# Side-chain edits in a minibinder against a DinB-like protein

The target was a DinB-like domain-containing protein from Chloroflexota.

Target sequence: MTMFAMPMGPDGGVDDELLALAKLEATSNAIRLRIAGMTPDQLYRGSLDELTIAELIADAVDREKAYLDGFRRVRSETNPRLNEPRPGLAFMDRGFAEDLALFFDLRRETLDLLRSFNDDDWERKVTLPNGSIVSVEELALRLQRYDAHMLKAISAQKQKFKQTTGINQLRDAGVAGKLGENIGQ

Starting binder sequence: MEFSEEEEEAIKSFIEFIVSLFGKSGNPKTAFVSILDDFGFDEDDKDEYDVLVSAFDSYLKSQQ

The predicted pose of the binder on its target:
Amino acid sequence: MTMFAMPMGPDGGVDDELLALAKLEATSNAIRLRIAGMTPDQLYRGSLDELTIAELIADAVDREKAYLDGFRRVRSETNPRLNEPRPGLAFMDRGFAEDLALFFDLRRETLDLLRSFNDDDWERKVTLPNGSIVSVEELALRLQRYDAHMLKAISAQKQKFKQTTGINQLRDAGVAGKLGENIGQ
Amino acid sequence: MEFSEEEEEAIKSFIEFIVSLFGKSGNPKTAFVSILDDFGFDEDDKDEYDVLVSAFDSYLKSQQ
């Protein structure tokens, strides 16, 4: 029973936790890939019915703070209550770059903590804001599902930029091309 | 599809991480694809998905 204390494979029943940890770590890289090359205008662009990319990241920061606090307390408290992610009036004073850096730092701390958990720790309970009692494993899965939802929302905004850019390019080319065809071509 | 230096570094780091976790005792490609699916890469940009899968396959070959 040697240096095989690697994350357990299919045989140890840790695969779901290992995959959840991999997805949680991948979130930071996926955000970087999705927002790559975006301008400040695109990051803050939104509609009445949808969060902007900047708002999605700010929400992720607030959620990460609440979840990390819960994970930190689970070893020393019985069924610690998870804090509300948003304390009430949520007007953001932080800029996007600051929020992004903070999310990456918080996620790294969350991952370091979860990797330190043994099998008993993963079975410990937290109390959700609504009073439901869930395991650490379920809490981590909930966090991963929030990440996936956030990333899909960012992708949806990215598609709107592609549609808008394509429409503008076609409009500009169409107007210029029609004038060019009528005049010189 | 072209990626910036930051994006290429993020892709390499992500691939290396998945291989480090699943390379001995799991199926790292299945995990990678599962994560791409969860993040919606195939829904939003199939060309981006194909580039990422190709980069993953190339990384695995380079470890041979």
């Amino acid at each position: 029973m040697t240096m095989f204390a690697m994350p357990m494979g299919p045989d140890g029943g840790v695969d779901d936790e290992l995959l959840a940890l991999a997805k949680l770590e991948a979130t930071s890289n996926a955000i970087r890939l999705r927002i790559a090359g975006m301008t400040p205008d695109q990051l803050y662009r939104g509609s009445l019915d949808e969060l902007t990319i900047a708002e999605l990241i700010a929400d992720a920061v607030d959620r990460e703070k609440a979840y990390l606090d819960g994970f930190r307390r689970v070893r020393s408290e019985t069924n610690p209550r998870l804090n509300e992610p948003r304390p009430g009036l949520a007007f953001m004073d932080r800029g996007f770059a600051e929020d992004l850096a903070l999310f990456f730092d918080l996620r790294r701390e969350t991952l370091d903590l979860l990797r330190s958990f043994n099998d008993d720790d993963w079975e410990r309970k937290v109390t959700l804001p609504n009073g439901s009692i869930v395991s650490v494993e379920e809490l981590a899965l909930r966090l991963q599902r929030y990440d996936a939802h956030m990333l899909k929302a960012i992708s949806a905004q990215k598609q709107k930029f592609k549609q808008t850019t394509g429409i503008n390019q076609l409009r500009d080319a169409g107007v210029a091309g029609k004038l060019g065809e009528n005049i010189g071509q | 599809m072209e990626f910036s230096e930051e994006e290429e570094e993020a892709i390499k780091s992500f691939i290396e991480f998945i291989v480090s976790l699943f390379g001995k005792s799991g199926n790292p490609k299945t995990a990678f694809v599962s994560i791409l699916d969860d993040f919606g890469f195939d829904e939003d940009d199939k060309d981006e998905y194909d580039v990422l899968v190709s980069a993953f396959d190339s990384y695995l070959k380079s470890q041979q």

Every structure and effect reported here came from a computed prediction, not a measurement.

## The binder's first helix and the loop beside target R34

In the first trial, the binder edit F41E seemed to diminish predicted affinity. F41 sat in a loop and rested against target R34, and with glutamate there the binder could not be placed with confidence. An acid beside an arginine looks like an easy salt bridge, but the aromatic ring probably offered a packing surface that a charge could not replace.

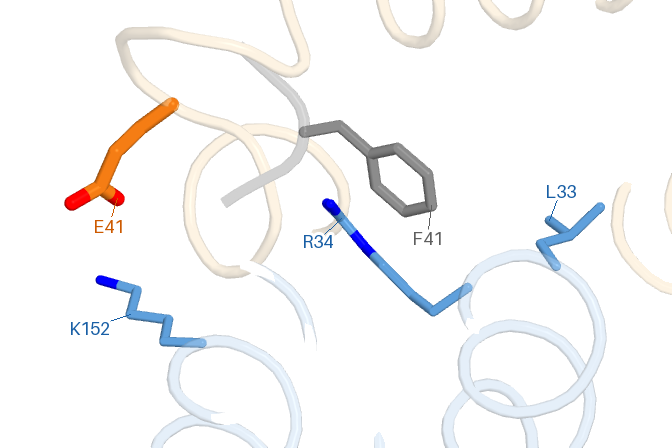
F41E beside target L33, R34 and K152, with the old side chain in gray, the new one in orange and target residues in blue. These views use one predicted model apiece and draw its polar contacts as dashes; the text counts only contacts that most of the models share.

F22Y was likely detrimental to binding relative to the parent sequence, meaning the best design so far. F22, on the first helix, lay against target L18, L19 and A22, whereas the variant had no reliable binding mode. Tyrosine adds only a hydroxyl, which suggested that this nonpolar patch lacked either the room or a hydrogen-bond partner for it.

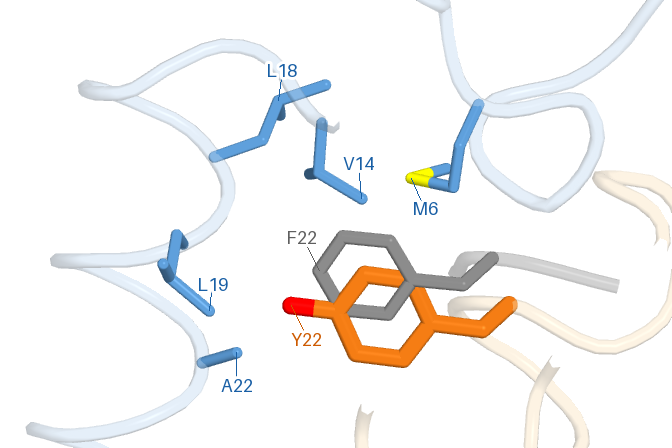
F22Y with target V14, L18, L19 and A22.

When F14I was introduced, the predicted verdict was a large improvement, and the edit was carried forward. F14 had touched target A26 and N29 from the first helix, and isoleucine kept only N29. Elsewhere, binder S34 gained a hydrogen bond to target K23 and binder E48 a salt bridge to target R34, while the backbone of binder F39 lost its hydrogen bond to R34. The smaller side chain may have let the whole binder seat better against the target helix.

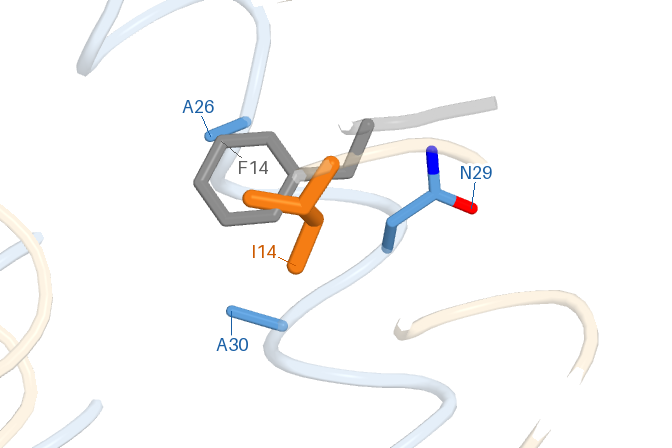
F14I with target A26, N29 and A30.

The E7A variant was predicted to bind less strongly than the new parent sequence. E7, early in the first helix, leaned on target L33 and A36, which alanine hardly reached. The binder shifted, bringing its E8 and I11 onto target L179 and its K12 onto target I183. Those additions apparently did not make up for shortening the side chain.

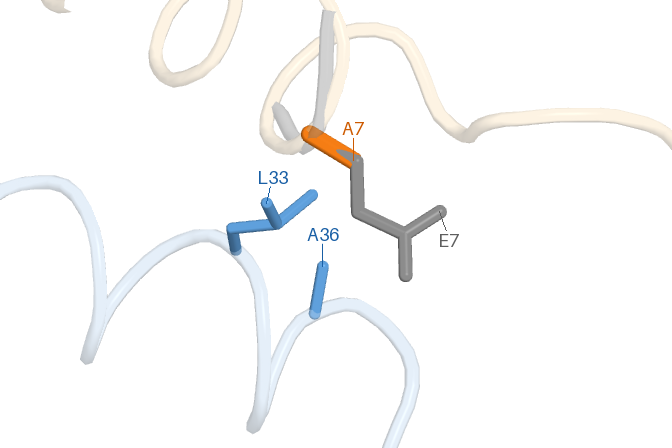
E7A with target L33 and A36.

For E7I, the computed verdict was strongly destabilizing for binding. Isoleucine kept target A36 but traded L33 for L170, and the binder moved. Binder D47 met target N168 and R171, and the F39 backbone bond to target R34 returned, but binder F22 left target L18 and A22, and S34 lost its bond to target K23. A branched hydrophobe here seemed to draw the binder away from more useful contacts.

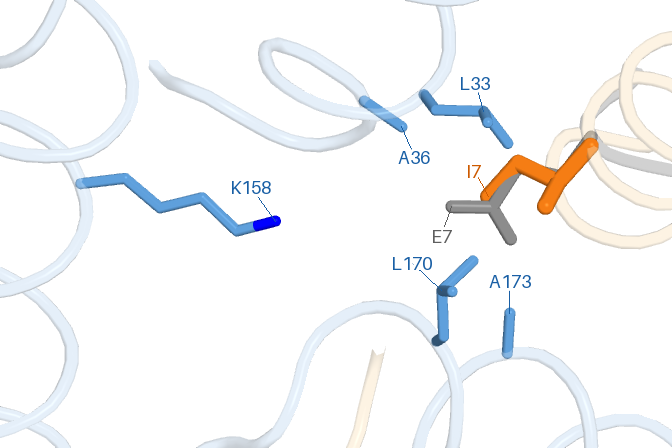
E7I with target L33, A36 and L170.

L21W appeared to enhance predicted affinity, and it joined F14I in the parent sequence. Leucine, late in the first helix, had contacted only target L18, while tryptophan spread across M3, F4, L18 and A22. The broad indole ring probably covered hydrophobic surface that leucine was too small to reach.

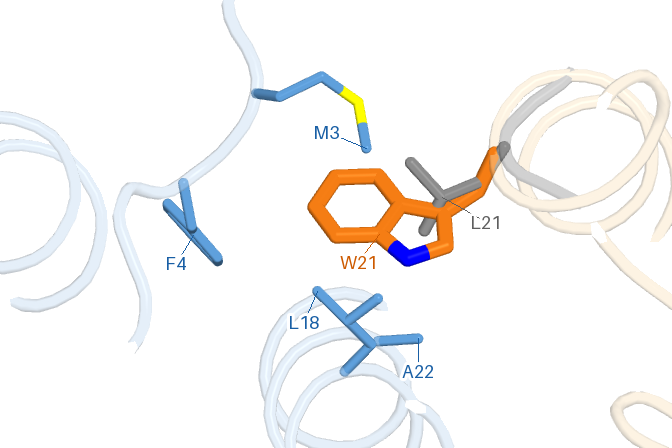
L21W with target M3, F4, L18 and A22.

## The binder's second and third helices and its N-terminus

Y59L was likely very detrimental to binding relative to that parent sequence. Y59, on the third helix, had lain against G180, I183 and G184 at the target's C-terminus, and the variant yielded no trustworthy complex. A flat ring can settle closely over glycines, and branched leucine may have been a poor substitute.

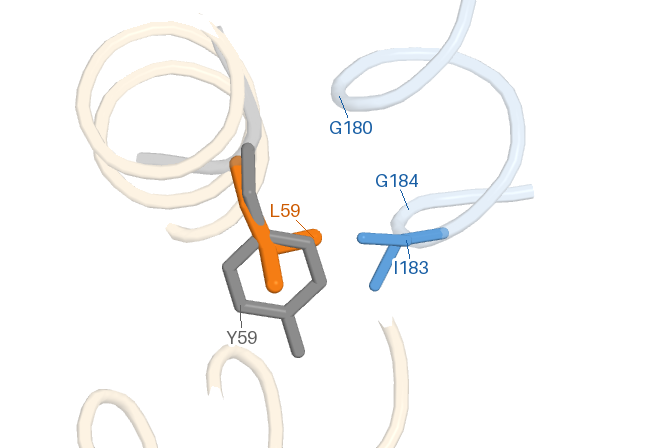
Y59L with target G180, I183 and G184.

With E48Q introduced, the prediction was a severe impairment of binding. From the third helix, E48 had formed salt bridges with target R34 and K162, whereas glutamine held no lasting contact. The backbone of binder F39 also switched its hydrogen bond from target S155 to R34. Because glutamine is nearly the same size as glutamate, the missing negative charge was the most plausible cause.

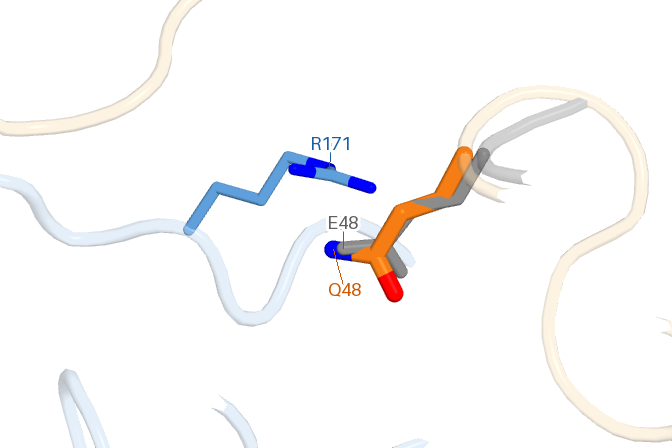
E48Q with target R171.

The F3L variant was modelled as binding far less strongly than the parent sequence. F3, in the binder's N-terminal loop, had rested on target L179, and with leucine the binder's placement became uncertain. Hydrophobicity alone was apparently insufficient, so the ring's size or shape may have mattered, either to the target or to the binder's own fold.

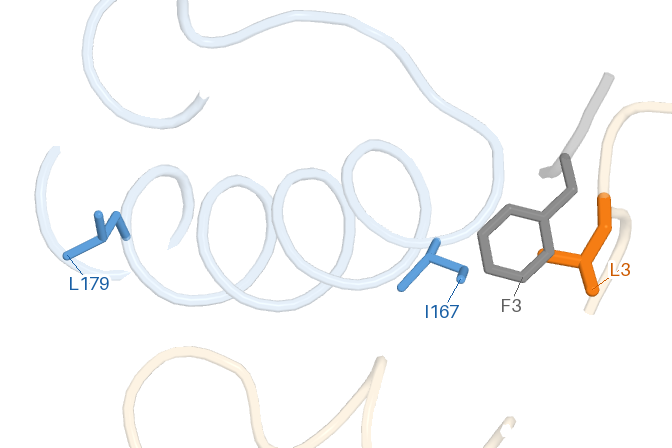
F3L with target I167 and L179.

The verdict on S34V was a large predicted destabilization of binding. S34, on the second helix, had hydrogen-bonded to target K23, and no dependable arrangement emerged for the variant. Valine has no hydroxyl to make that bond, and its branched side chain may also have crowded a closely fitting spot.

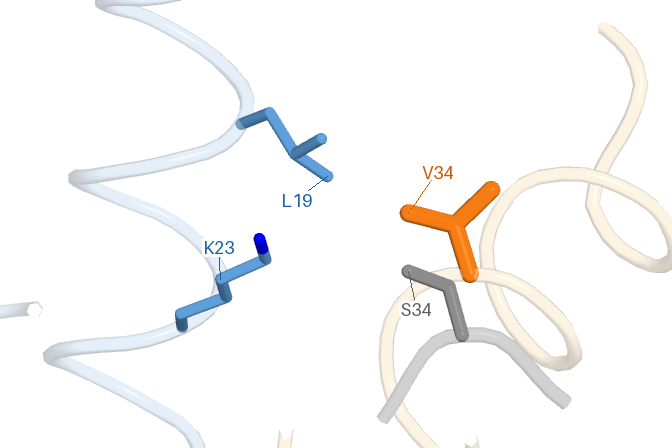
S34V with target L19 and K23.

M1W seemed to diminish predicted affinity sharply. The binder's first residue had only grazed target K162, L170, R171 and V175, yet the tryptophan variant could not be positioned reliably. Such faint contacts did not explain so large a loss.

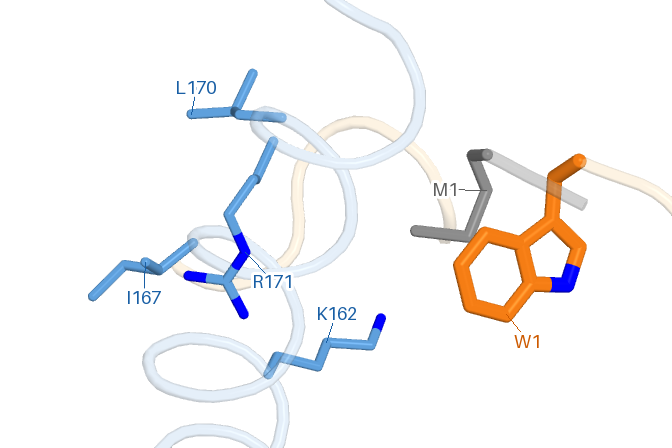
M1W with target K162, I167, L170 and R171.

## Around the target's G12 loop and the helix from L18 to R34

N27K was likely beneficial for binding, and it was kept alongside F14I and L21W. N27, in the loop between the binder's first two helices, had no persistent partner on the target. Lysine lay against target G12 and hydrogen-bonded to its backbone. Binder W21 also picked up target L21 and R115, and binder F22 picked up V14, although the F39 backbone bond to target S155 disappeared. Lysine's reach probably let it secure the target loop and tighten the neighbouring hydrophobic patch.

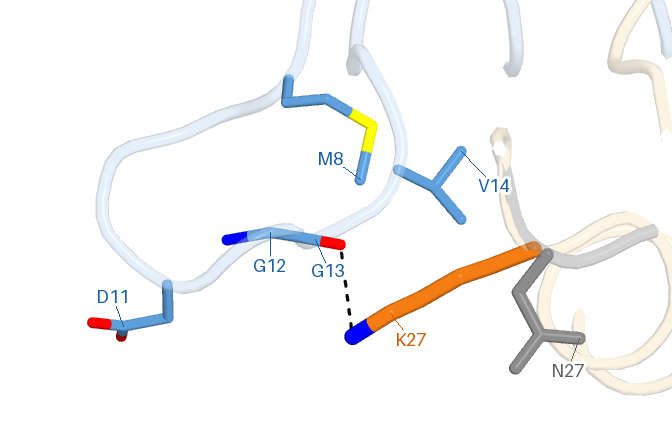
N27K with target M8, D11, G12, G13 and V14.

Once A10N was introduced into this parent sequence, the expected result was a major impairment of binding. A10 had nestled against target N29 and L33 from the first helix, and the variant had no convincing bound position. The space there probably suited a methyl group but not a larger, polar amide.

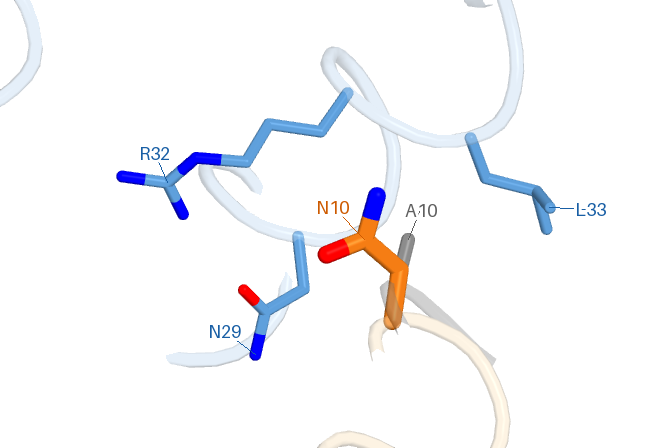
A10N with target N29, R32 and L33.

E7A was then assessed in the updated background, and the variant was predicted to bind less strongly than the parent sequence. As before, alanine only brushed target L33 and A36, where glutamate had packed. Binder F3 gained target L33, while binder W21 lost target R115. Glutamate had no salt bridge here, so its length and unbranched stem may have been what both alanine and isoleucine lacked.

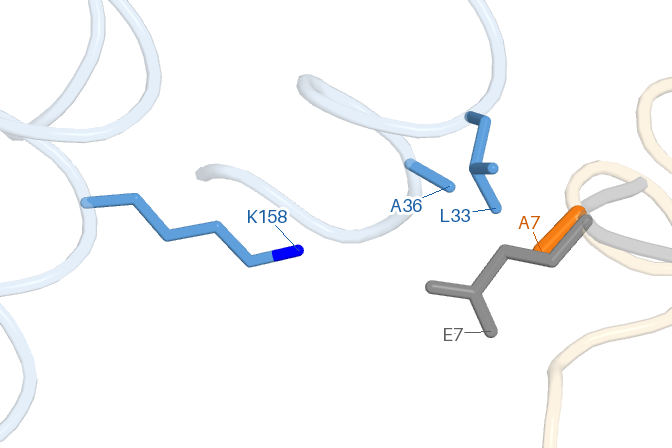
E7A with target L33, A36 and K158.

For F22M, the modelled verdict was destabilizing for binding. Phenylalanine by now spanned target V14, L18, L19 and A22, of which methionine retained only L18. Taken with F22Y, this suggested that the patch preferred a broad, wholly nonpolar ring to either a flexible chain or a ring with a polar tip.

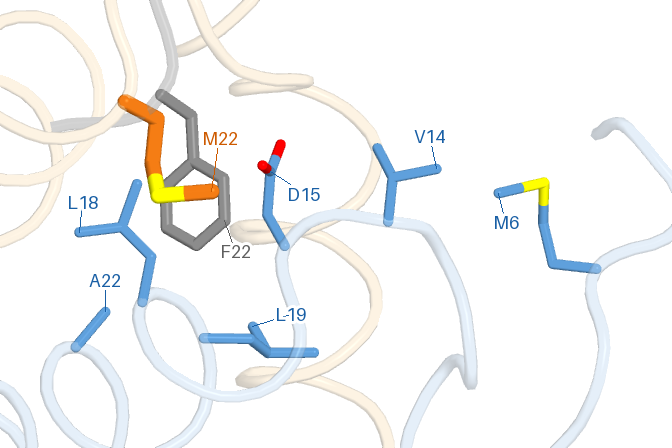
F22M with target V14, L18, L19 and A22.

S13E seemed to leave predicted affinity intact and was not carried forward. Serine, on the first helix, had scarcely reached target N29, whereas glutamate packed against it and made a hydrogen bond. Binder K27 also gained target G13. The new bond may have repaid only the cost of ordering a flexible side chain and stripping away its water.

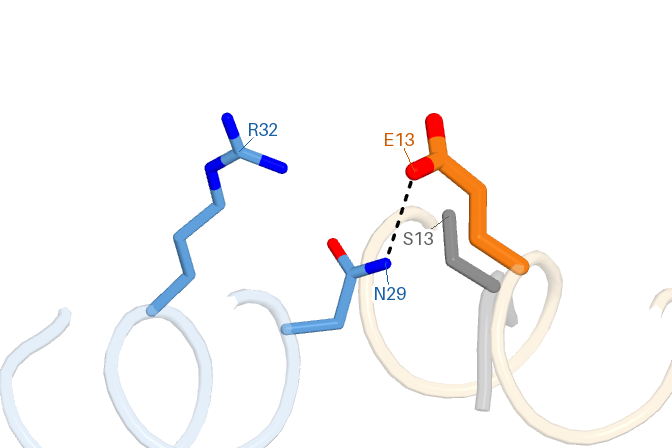
S13E with target N29 and R32.

E8K was likely neutral for binding, so the parent sequence stayed as it was. Neither glutamate nor lysine at this first-helix position held a steady contact with the target, which probably explained why reversing the charge was tolerated. Binder F22 lost its contact with target V14 at no evident cost.

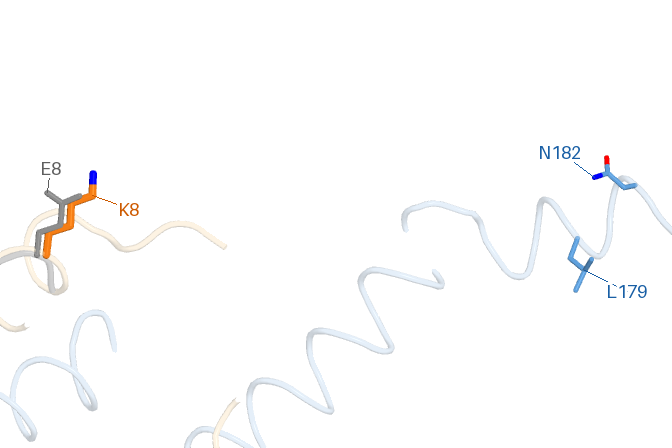
E8K with target L179 and N182.

When F41D was introduced, the predicted verdict was impairment of binding. F41 had covered target L33 and R34, but aspartate found no stable partner. The binder shifted, its E6 left target A36, and its E48 lost the salt bridge to target R34, which bonded to the F39 backbone instead. With both acids having fared worse at position 41, the ring's packing looked more valuable than another negative charge near that arginine.

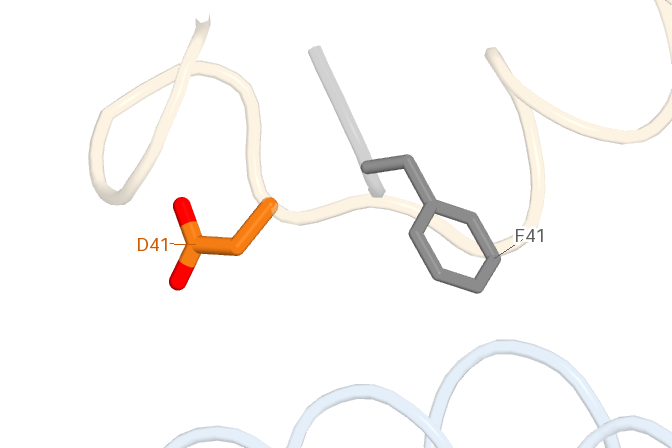
F41D, with no target residue close enough to be drawn.

## What the target wants across the interface

The best design overall carried F14I, L21W and N27K. It was predicted to bind far better than the starting design, and its interface was modelled with confidence.

Final binder sequence: MEFSEEEEEAIKSIIEFIVSWFGKSGKPKTAFVSILDDFGFDEDDKDEYDVLVSAFDSYLKSQQ

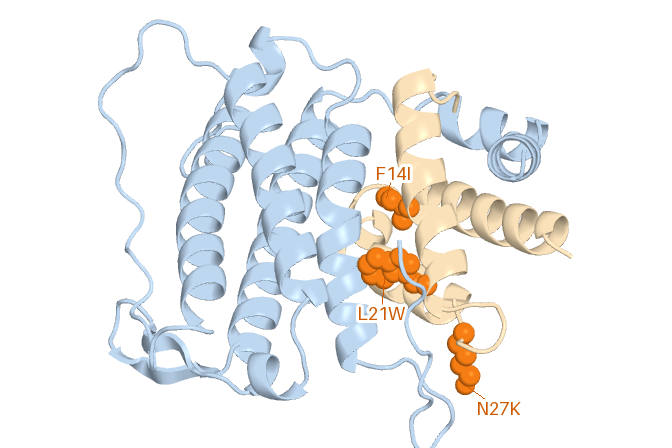
The whole final complex, with the target in pale blue, the binder in pale orange and the side chains changed by F14I/L21W/N27K as orange spheres.

The predictions favored matching side-chain size to each stretch of the target helix. Around target L18, L19 and A22, they preferred large aromatics, with tryptophan at binder position 21 and phenylalanine, rather than tyrosine or methionine, at 22. Near target N29 they preferred less bulk, with isoleucine over phenylalanine at 14 and alanine over asparagine at 10. Beside target L33 and A36, glutamate at 7 did better than alanine or isoleucine. Binder F17, I35 and F39 filled out the hydrophobic face, though no trial tested them.

Among polar contacts, the predictions favored a lysine at binder position 27 reaching the backbone of target G12, a serine at 34 bonding to target K23, and a glutamate at 48 pairing with target R34. That arginine appeared best served by a charge from position 48 and a ring from position 41. Its alternative bond to the binder's F39 backbone vanished with F14I and came back in several weaker variants, so it may have marked a poorer seating.

The predictions argued against acids at 41, removing the charge at 48, leucine in place of binder F3 or Y59, and tryptophan at position 1, even though positions 1, 3 and 59 were not among the final design's contacts. Binder positions 8 and 13 tolerated the charged residues tried there, but an added hydrogen bond did not by itself improve predicted binding.